# Substitutions in a nanobody designed against a DUF1488 protein

The target is a DUF1488 domain-containing protein from Paraburkholderia sp. PGU19.

Target sequence: MAASNELRIMRRGGDLFFNHVYDDTILMIQVTHECLADVFGSEGAPDQDVKTLQANLSAIVKVATEKALRGEASPIRVTVADF

Starting nanobody, numbered sequentially along the chain: QVQLVESGGGSVQAGGSLRLSCAASGNTISNYNFGWFRQAPGKEREGVAALITMMEEAYYADSVKGRFTVSLDNAKNTVYLQMNSLKPEDTALYYCAAVSPRRPHITLKTSTFDYWGQGTQVTVSA

Co-folded model of the target and the binder:
């Protein structure tokens, strides 16, 4: 992992984006607003979505990594359908 | 479609610092992700750092973590590599590389980059 500080999360179009290092590969992961709300229970405010992503990071990263291994290009979209 | 020119290389004693520049032309740096690579005589070209431009987030090879820093200046259309605490082992020809963010995931491998500069020499004496 890079020697970066906190997880850097960018919000675009309601969705959250972050980078994750897996096996010397930098994966950009996009988590949809609907996924945060419907799968993980976010109430939908921007700060609540960020907290929800952070609280469920391992589950999100697991799905994104599996999708990357199957050949999906960046950004890896994590949606309701993945759960 | 983007041309890259590195500069700022030179000779320095161990413990010293240098800042490399990668000036881009033909397109804006905001449309690419970047990497810095280096090649010592008799060795394969190796990745030093990567920059995910949208997030302004940099990733480093273990050998340079804490010593090297990537940054950018959109107004000058330039990417930088600040090299501190230089060691003789850092002696190499340094390359800037670029790739569209729509390419598959970025690694510190040469195969993930499409555009390359000519390189600038860094020599670190004991």
């Amino acid at each position: 992992m890079a020697a970066s500080n906190e997880l850097r999360i960018m919000r675009r179009g309601g969705d959250l984006f972050f980078n994750h290092v897996y096996d010397d590969t930098i994966l950009m992961i996009q988590v949809t607003h609907e996924c945060l709300a419907d799968v993980f229970g976010s109430e939908g405010a921007p700060d609540q979505d960020v907290k929800t992503l952070q609280a469920n990071l391992s589950a999100i990263v697991k799905v994104a990594t599996e999708k990357a291994l199957r050949g999906e290009a960046s950004p890896i979209r994590v949606t309701v359908a993945d759960f | 479609q983007v041309q890259l020119v590195e500069s700022g290389g030179g000779s320095v004693q161990a413990g010293g610092s240098l800042r490399l520049s990668c000036a881009a032309s033909g397109n804006t740096i905001s449309n690419y992700n970047f990497g810095w690579f280096r090649q010592a005589p008799g060795k394969e070209r190796e990745g030093v750092a990567a920059l995910i431009t949208m997030m302004e987030e940099a990733y480093y090879a273990d050998s340079v973590k804490g010593r090297f820093t990537v940054s950018l200046d959109n107004a000058k259309n330039t990417v930088y590599l600040q090299m501190n605490s230089l060691k003789p082992e850092d002696t190499a020809l340094y390359y800037c590389a670029a790739v569209s963010p729509r390419r598959p995931h970025i690694t510190l491998k040469t195969s993930t980059f499409d555009y390359w500069g000519q390189g600038t020499q860094v020599t670190v004496s004991a």

All structures and binding effects here are computed rather than measured, and they may be mistaken.

## Trial 1: I52P

With I52P in CDR2, binding to the target is expected to decrease relative to the baseline, which is the starting design. Neither sequence is placed reliably on the target, so no particular contact accounts for the decline. Proline removes a backbone NH and restricts the chain, which may disturb the loop. I52 is retained.

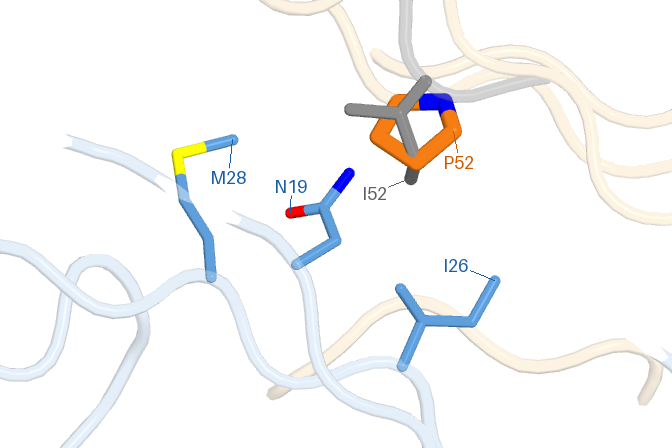
I52P with target N19, I26 and M28, showing the old side chain in gray, the new one in orange and target residues in blue. Each close-up shows one of several predicted models, with close polar atoms joined by dashes; only those that persist from model to model count as bonds in the text.

## Trial 2: Y59R

Per the model, Y59R in CDR2 probably impairs recognition of the target. The substitution trades an aromatic ring for a flexible, positively charged side chain. The binding geometry is uncertain both before and after, so the cause remains open. The baseline keeps Y59.

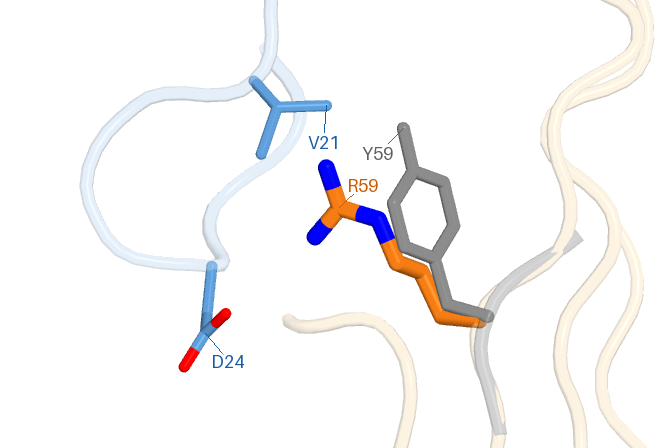
Y59R near target V21 and D24, with the old binder superimposed on the new pose.

## Trial 3: I52T

The I52T form of the binder is predicted to grip the target less tightly than the baseline. Again, there is no dependable complex to inspect. Threonine keeps the branching of isoleucine but is smaller and more polar. Since proline also fares worse, position 52 may need a substantial hydrophobic side chain, and isoleucine stays.

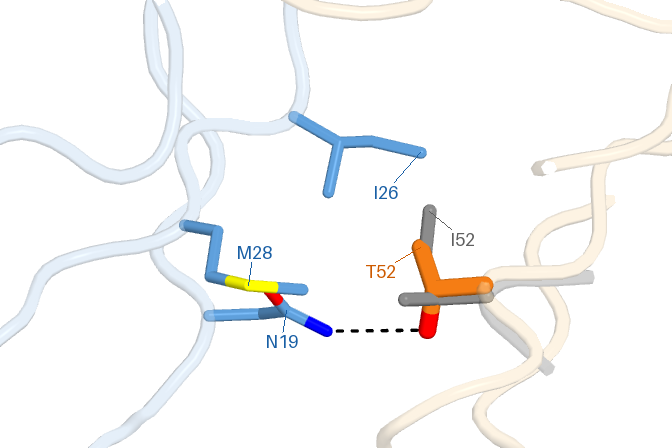
I52T shown with target N19, I26 and M28.

## Trial 4: Y59V

Once Y59V is introduced, binding is expected to fall below the baseline. The binder's position on the target remains unresolved. Valine and arginine differ greatly, but both remove the aromatic ring, which suggests that a broad, flat side chain is useful here. The substitution is dropped.

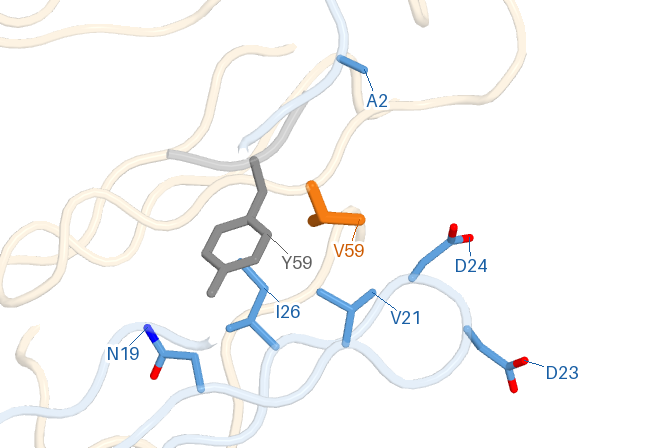
Y59V with surrounding target residues, including N19, V21 and I26.

## Trial 5: I106V

In the model, I106V in CDR3 probably leaves recognition of the target about where it was. The variant does adopt a defined pose, which the baseline lacks: V106 rests against target I26, and their backbones share a hydrogen bond. This places CDR3 alongside a target strand, but it brings no clear overall gain, and the baseline keeps I106.

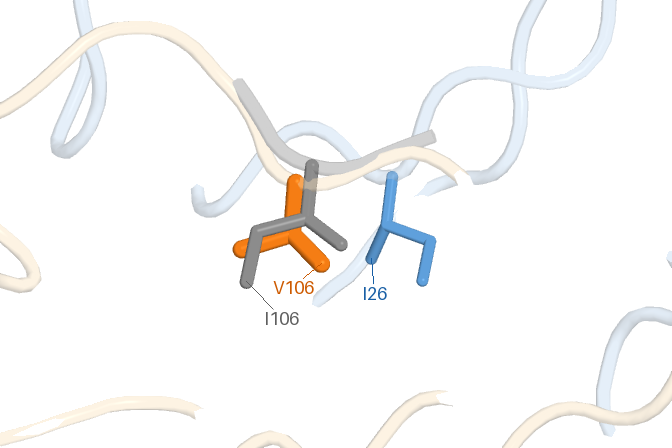
I106V beside target I26.

## Trial 6: P104Q

The P104Q form of the binder is predicted to grip the target far more tightly. The previously uncertain complex becomes well defined, yet Q104, in CDR3, only grazes target S74. Direct contact therefore explains little of the gain.

A plausible inference is that removing proline frees the CDR3 backbone and lets neighboring residues settle onto the target. In the new complex, binder R103, H105, I106 and T107 all engage it. P104Q becomes the baseline.

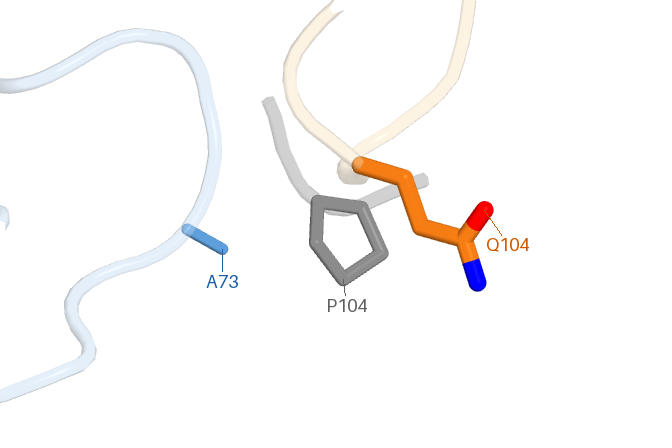
P104Q shown with target A73.

## Trial 7: T107I

With T107I in CDR3, binding is expected to drop sharply relative to the new baseline. Binder T107 lies against T25 on the target strand, whereas the isoleucine variant has no reliable placement. Isoleucine is also branched near the backbone, but it is larger and lacks a hydroxyl, and either difference could matter. T107 is kept.

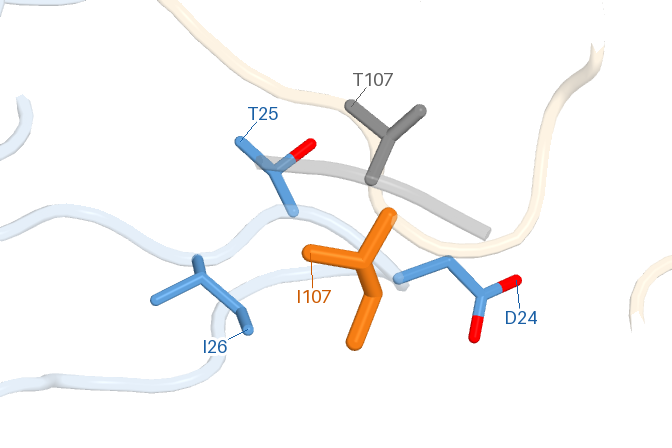
T107I with target D24, T25 and I26.

## Trial 8: I106R

Per the model, I106R probably impairs recognition severely. Binder I106 makes both a side-chain contact and a backbone hydrogen bond with target I26. With arginine, the model can no longer settle on a binding mode. A long, charged side chain is likely a poor partner for this hydrophobic residue, and the baseline is unchanged.

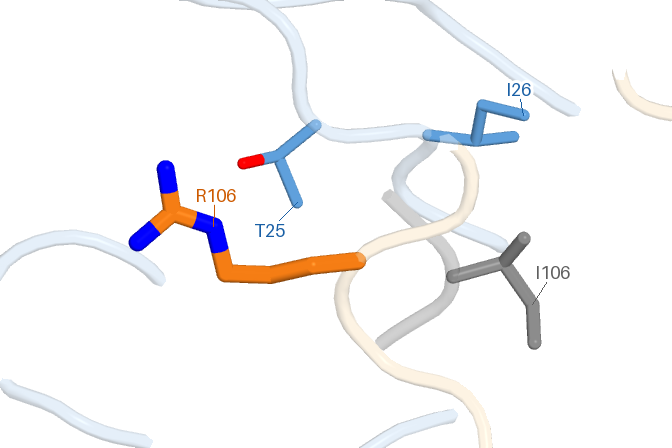
I106R near target T25 and I26, with the variant superimposed on the earlier design's pose.

## Trial 9: H105Q

The H105Q form is predicted to hold the target much less tightly. In the baseline, this CDR3 histidine sits among target T25, L27, A73, S74 and I76 and hydrogen-bonds to the backbone of target E72. It thus bridges the strand and a neighboring loop.

The glutamine variant loses the defined pose. Glutamine can form hydrogen bonds, but it probably cannot fill this partly hydrophobic site as a rigid ring does. H105 remains.

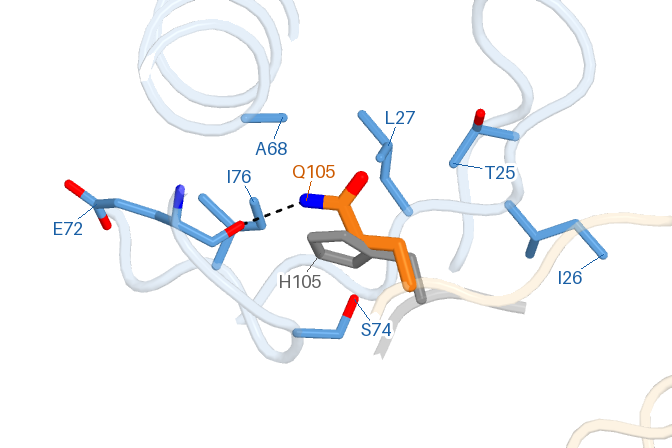
H105Q among target residues including T25, L27, E72, S74 and I76.

## Trial 10: M54V

With M54V in CDR2, binding is expected to stay roughly level with the baseline. Binder M54 contacts target M10 and M28, while the shorter valine reaches only M10. The contact with M28 therefore appears dispensable, at least while a hydrophobic side chain still meets M10. With no clear gain, the baseline keeps M54.

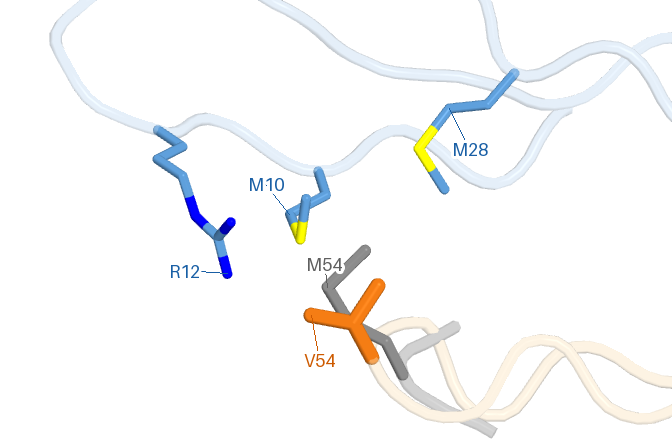
M54V shown with target M10, R12 and M28.

## Trial 11: H105N

The model indicates that H105N probably weakens recognition greatly. Like histidine, N105 contacts target T25, L27 and A73 and hydrogen-bonds to the E72 backbone. It adds hydrogen bonding to the backbone and side chain of target S74, but no longer packs against S74 or I76. Binder R103 also loses its backbone hydrogen bond with target S74.

The new polar contacts do not appear to compensate for these losses. Both amide replacements point to the histidine ring as important, and it is retained.

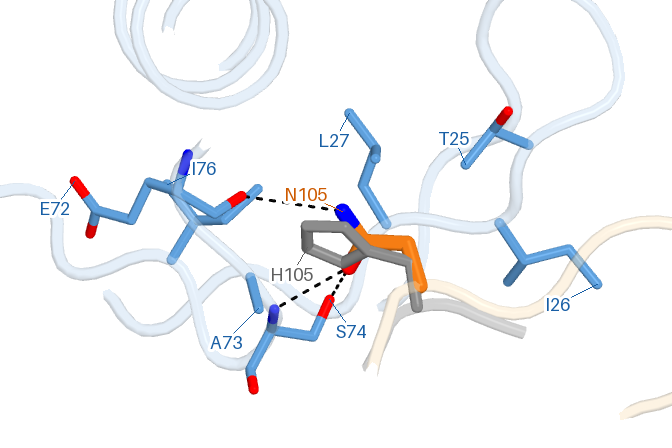
H105N among target residues including L27, E72, A73, S74 and I76.

## Trial 12: I106L

The I106L form of the binder is predicted to grip the target more tightly. Leucine keeps the same backbone hydrogen bond and side-chain contact with target I26, so the contacts alone do not explain the improvement. Moving the branch point one carbon away from the backbone may give a better fit against I26. The baseline is now P104Q/I106L.

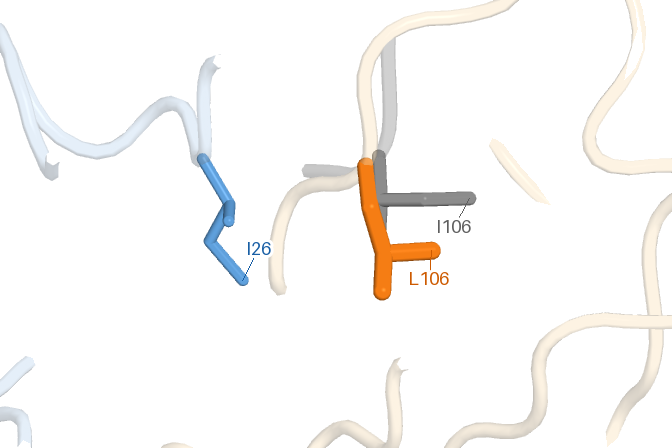
I106L beside target I26.

## Trial 13: T107H

Once T107H is introduced, binding is expected to decrease steeply. H107 preserves threonine's contact with target T25, and it also lies against target D24 and hydrogen-bonds to its backbone. These added contacts do not account for the decline. As with isoleucine, the larger side chain may be difficult to accommodate without straining CDR3. T107 stays.

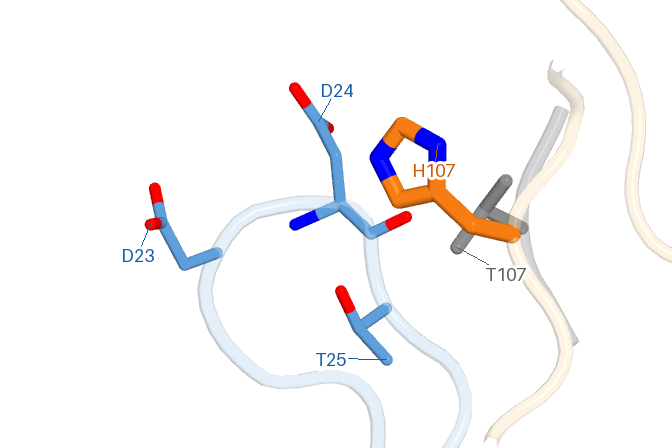
T107H with target D23, D24 and T25.

## Trial 14: L106V

Per the model, L106V probably impairs recognition. Valine retains both kinds of contact with target I26, but the interface shifts elsewhere. Binder Y59 loses contact with target M1 and binder K65 with target A2, while binder E57 gains contact with target R8.

The smaller side chain may seat the binder slightly differently. The result is consistent with valine roughly matching isoleucine in trial 5 and leucine surpassing isoleucine in trial 12. L106 is kept.

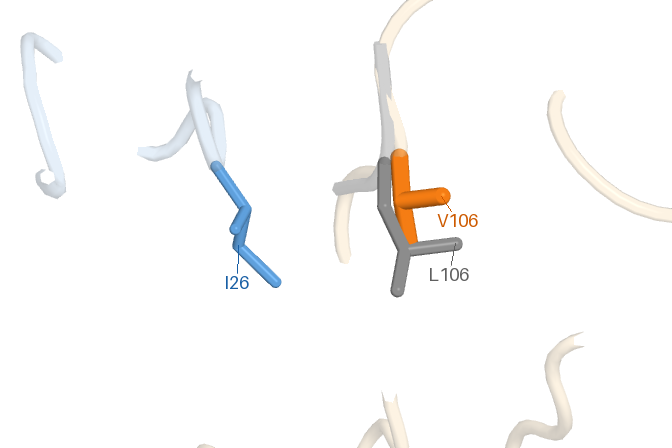
L106V beside target I26.

## Trial 15: Y59F

The Y59F form is predicted to hold the target more tightly. Phenylalanine keeps tyrosine's contacts with target M1, A3, V21 and I26 and adds target N19. Nearby, binder E57 now lies against target R8. In the binder's framework, Y60 gains a backbone-to-backbone hydrogen bond with target A2, and K65 bonds to the backbone of target A3.

Removing the hydroxyl plausibly lets the ring settle into a mostly nonpolar patch, bringing the framework closer to the target's N-terminal residues. This fits the earlier declines with arginine and valine, which both lack the ring. The baseline becomes Y59F/P104Q/I106L.

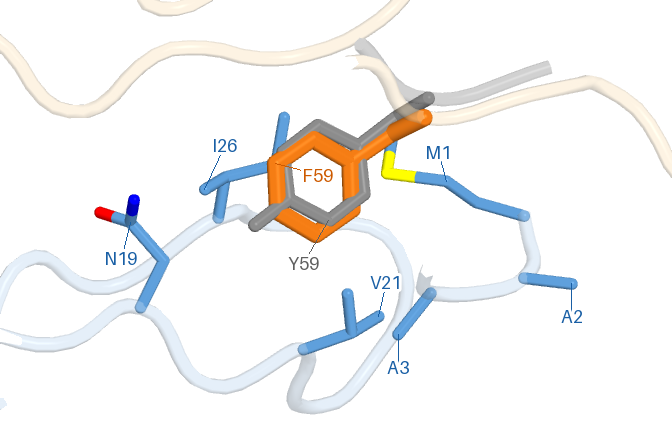
Y59F with target M1, A2, A3, N19, V21 and I26.

## Trial 16: M55T

With M55T in CDR2, binding is expected to fall far below the baseline. Binder M55 nestles against target R8, I9, M10, F17 and F18, and its backbone hydrogen-bonds to R8. Threonine gives up all of these for a hydrogen bond to target N19. A short polar side chain probably cannot fill the largely hydrophobic site that flexible methionine reaches. M55 is retained.

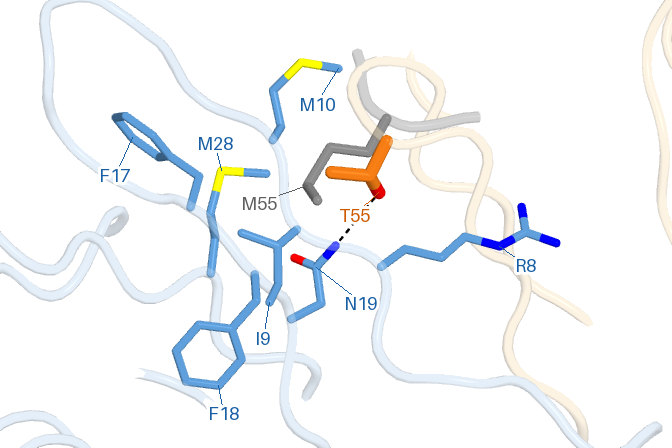
M55T among target residues including R8, I9, M10, F17, F18 and N19.

## Trial 17: T107L

In the model, T107L probably impairs recognition severely. Threonine's contact with target T25 gives way to a complex whose geometry is uncertain. Isoleucine, histidine and leucine are all larger than threonine and all lack its hydroxyl. Their results suggest a need for small size, the hydroxyl or both, without separating these explanations. The baseline keeps T107.

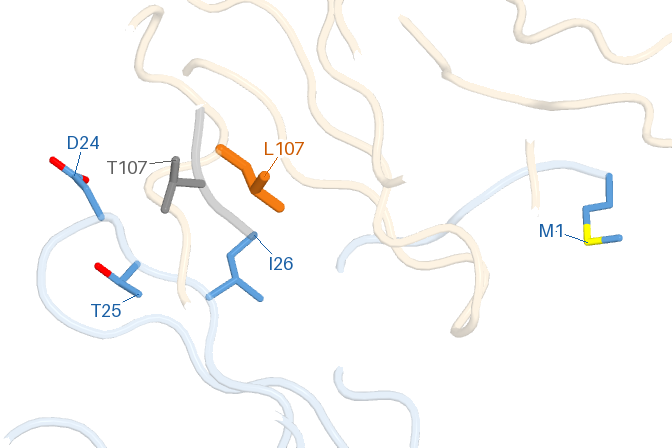
T107L with target M1, D24, T25 and I26.

## Trial 18: L106H

The L106H form of the binder is predicted to grip the target less tightly. Histidine maintains the backbone hydrogen bond and side-chain contact with target I26. In CDR2, binder M55 loses target F18 and gains target M28, suggesting a small shift across the interface. A polar ring likely complements I26 less well than leucine does, and the substitution is dropped.

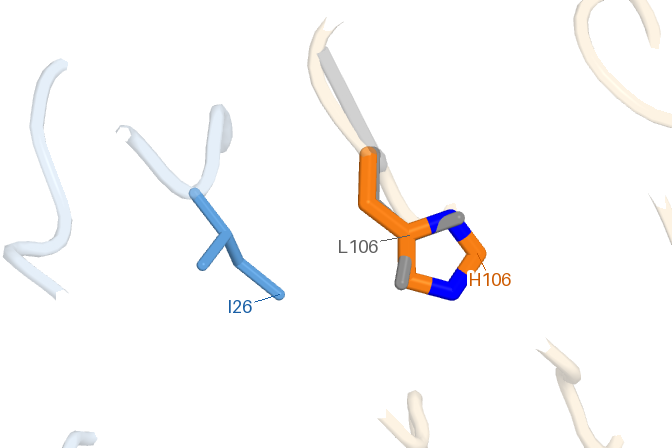
L106H beside target I26.

## The best design

The best design is Y59F/P104Q/I106L. Its predicted binding is far better than that of the starting nanobody, and its interface is modelled with confidence. P104Q provides the large step, with I106L and Y59F each adding a further predicted gain.

Final sequence: QVQLVESGGGSVQAGGSLRLSCAASGNTISNYNFGWFRQAPGKEREGVAALITMMEEAFYADSVKGRFTVSLDNAKNTVYLQMNSLKPEDTALYYCAAVSPRRQHLTLKTSTFDYWGQGTQVTVSA

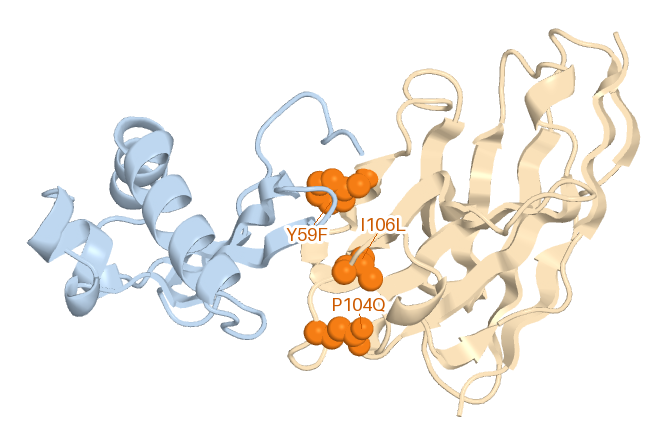
The whole final complex, with the target in pale blue, the binder in pale orange and side chains that differ from the start as orange spheres.

## What the target wants from a binder

The predictions favor a CDR3 that runs alongside the target strand from T25 to L27 and also reaches the E72 to S74 loop. Binder position 105 prefers histidine, whose ring combines packing with a hydrogen bond. Position 106 prefers leucine against target I26, and position 107 prefers threonine against target T25. Glutamine is favored over proline at 104, probably through its effect on the backbone, while binder R103 forms a backbone hydrogen bond with target S74.

In CDR2, the predictions favor hydrophobic side chains. These are methionine at 55 against target I9, M10, F17 and F18, phenylalanine at 59 against target M1, A3, V21 and I26, and isoleucine at 52, which also meets target I26 in the final complex. Position 54 is more tolerant and accepts valine.

The models disfavor proline at 52 or 104, threonine at 52 or 55, loss of the ring at 59 or 105, charged or polar residues at 106, and bulkier residues at 107. New hydrogen bonds at 55, 105 and 107 all accompany large predicted losses, so a close fit appears to count for more on this target than added polar contacts.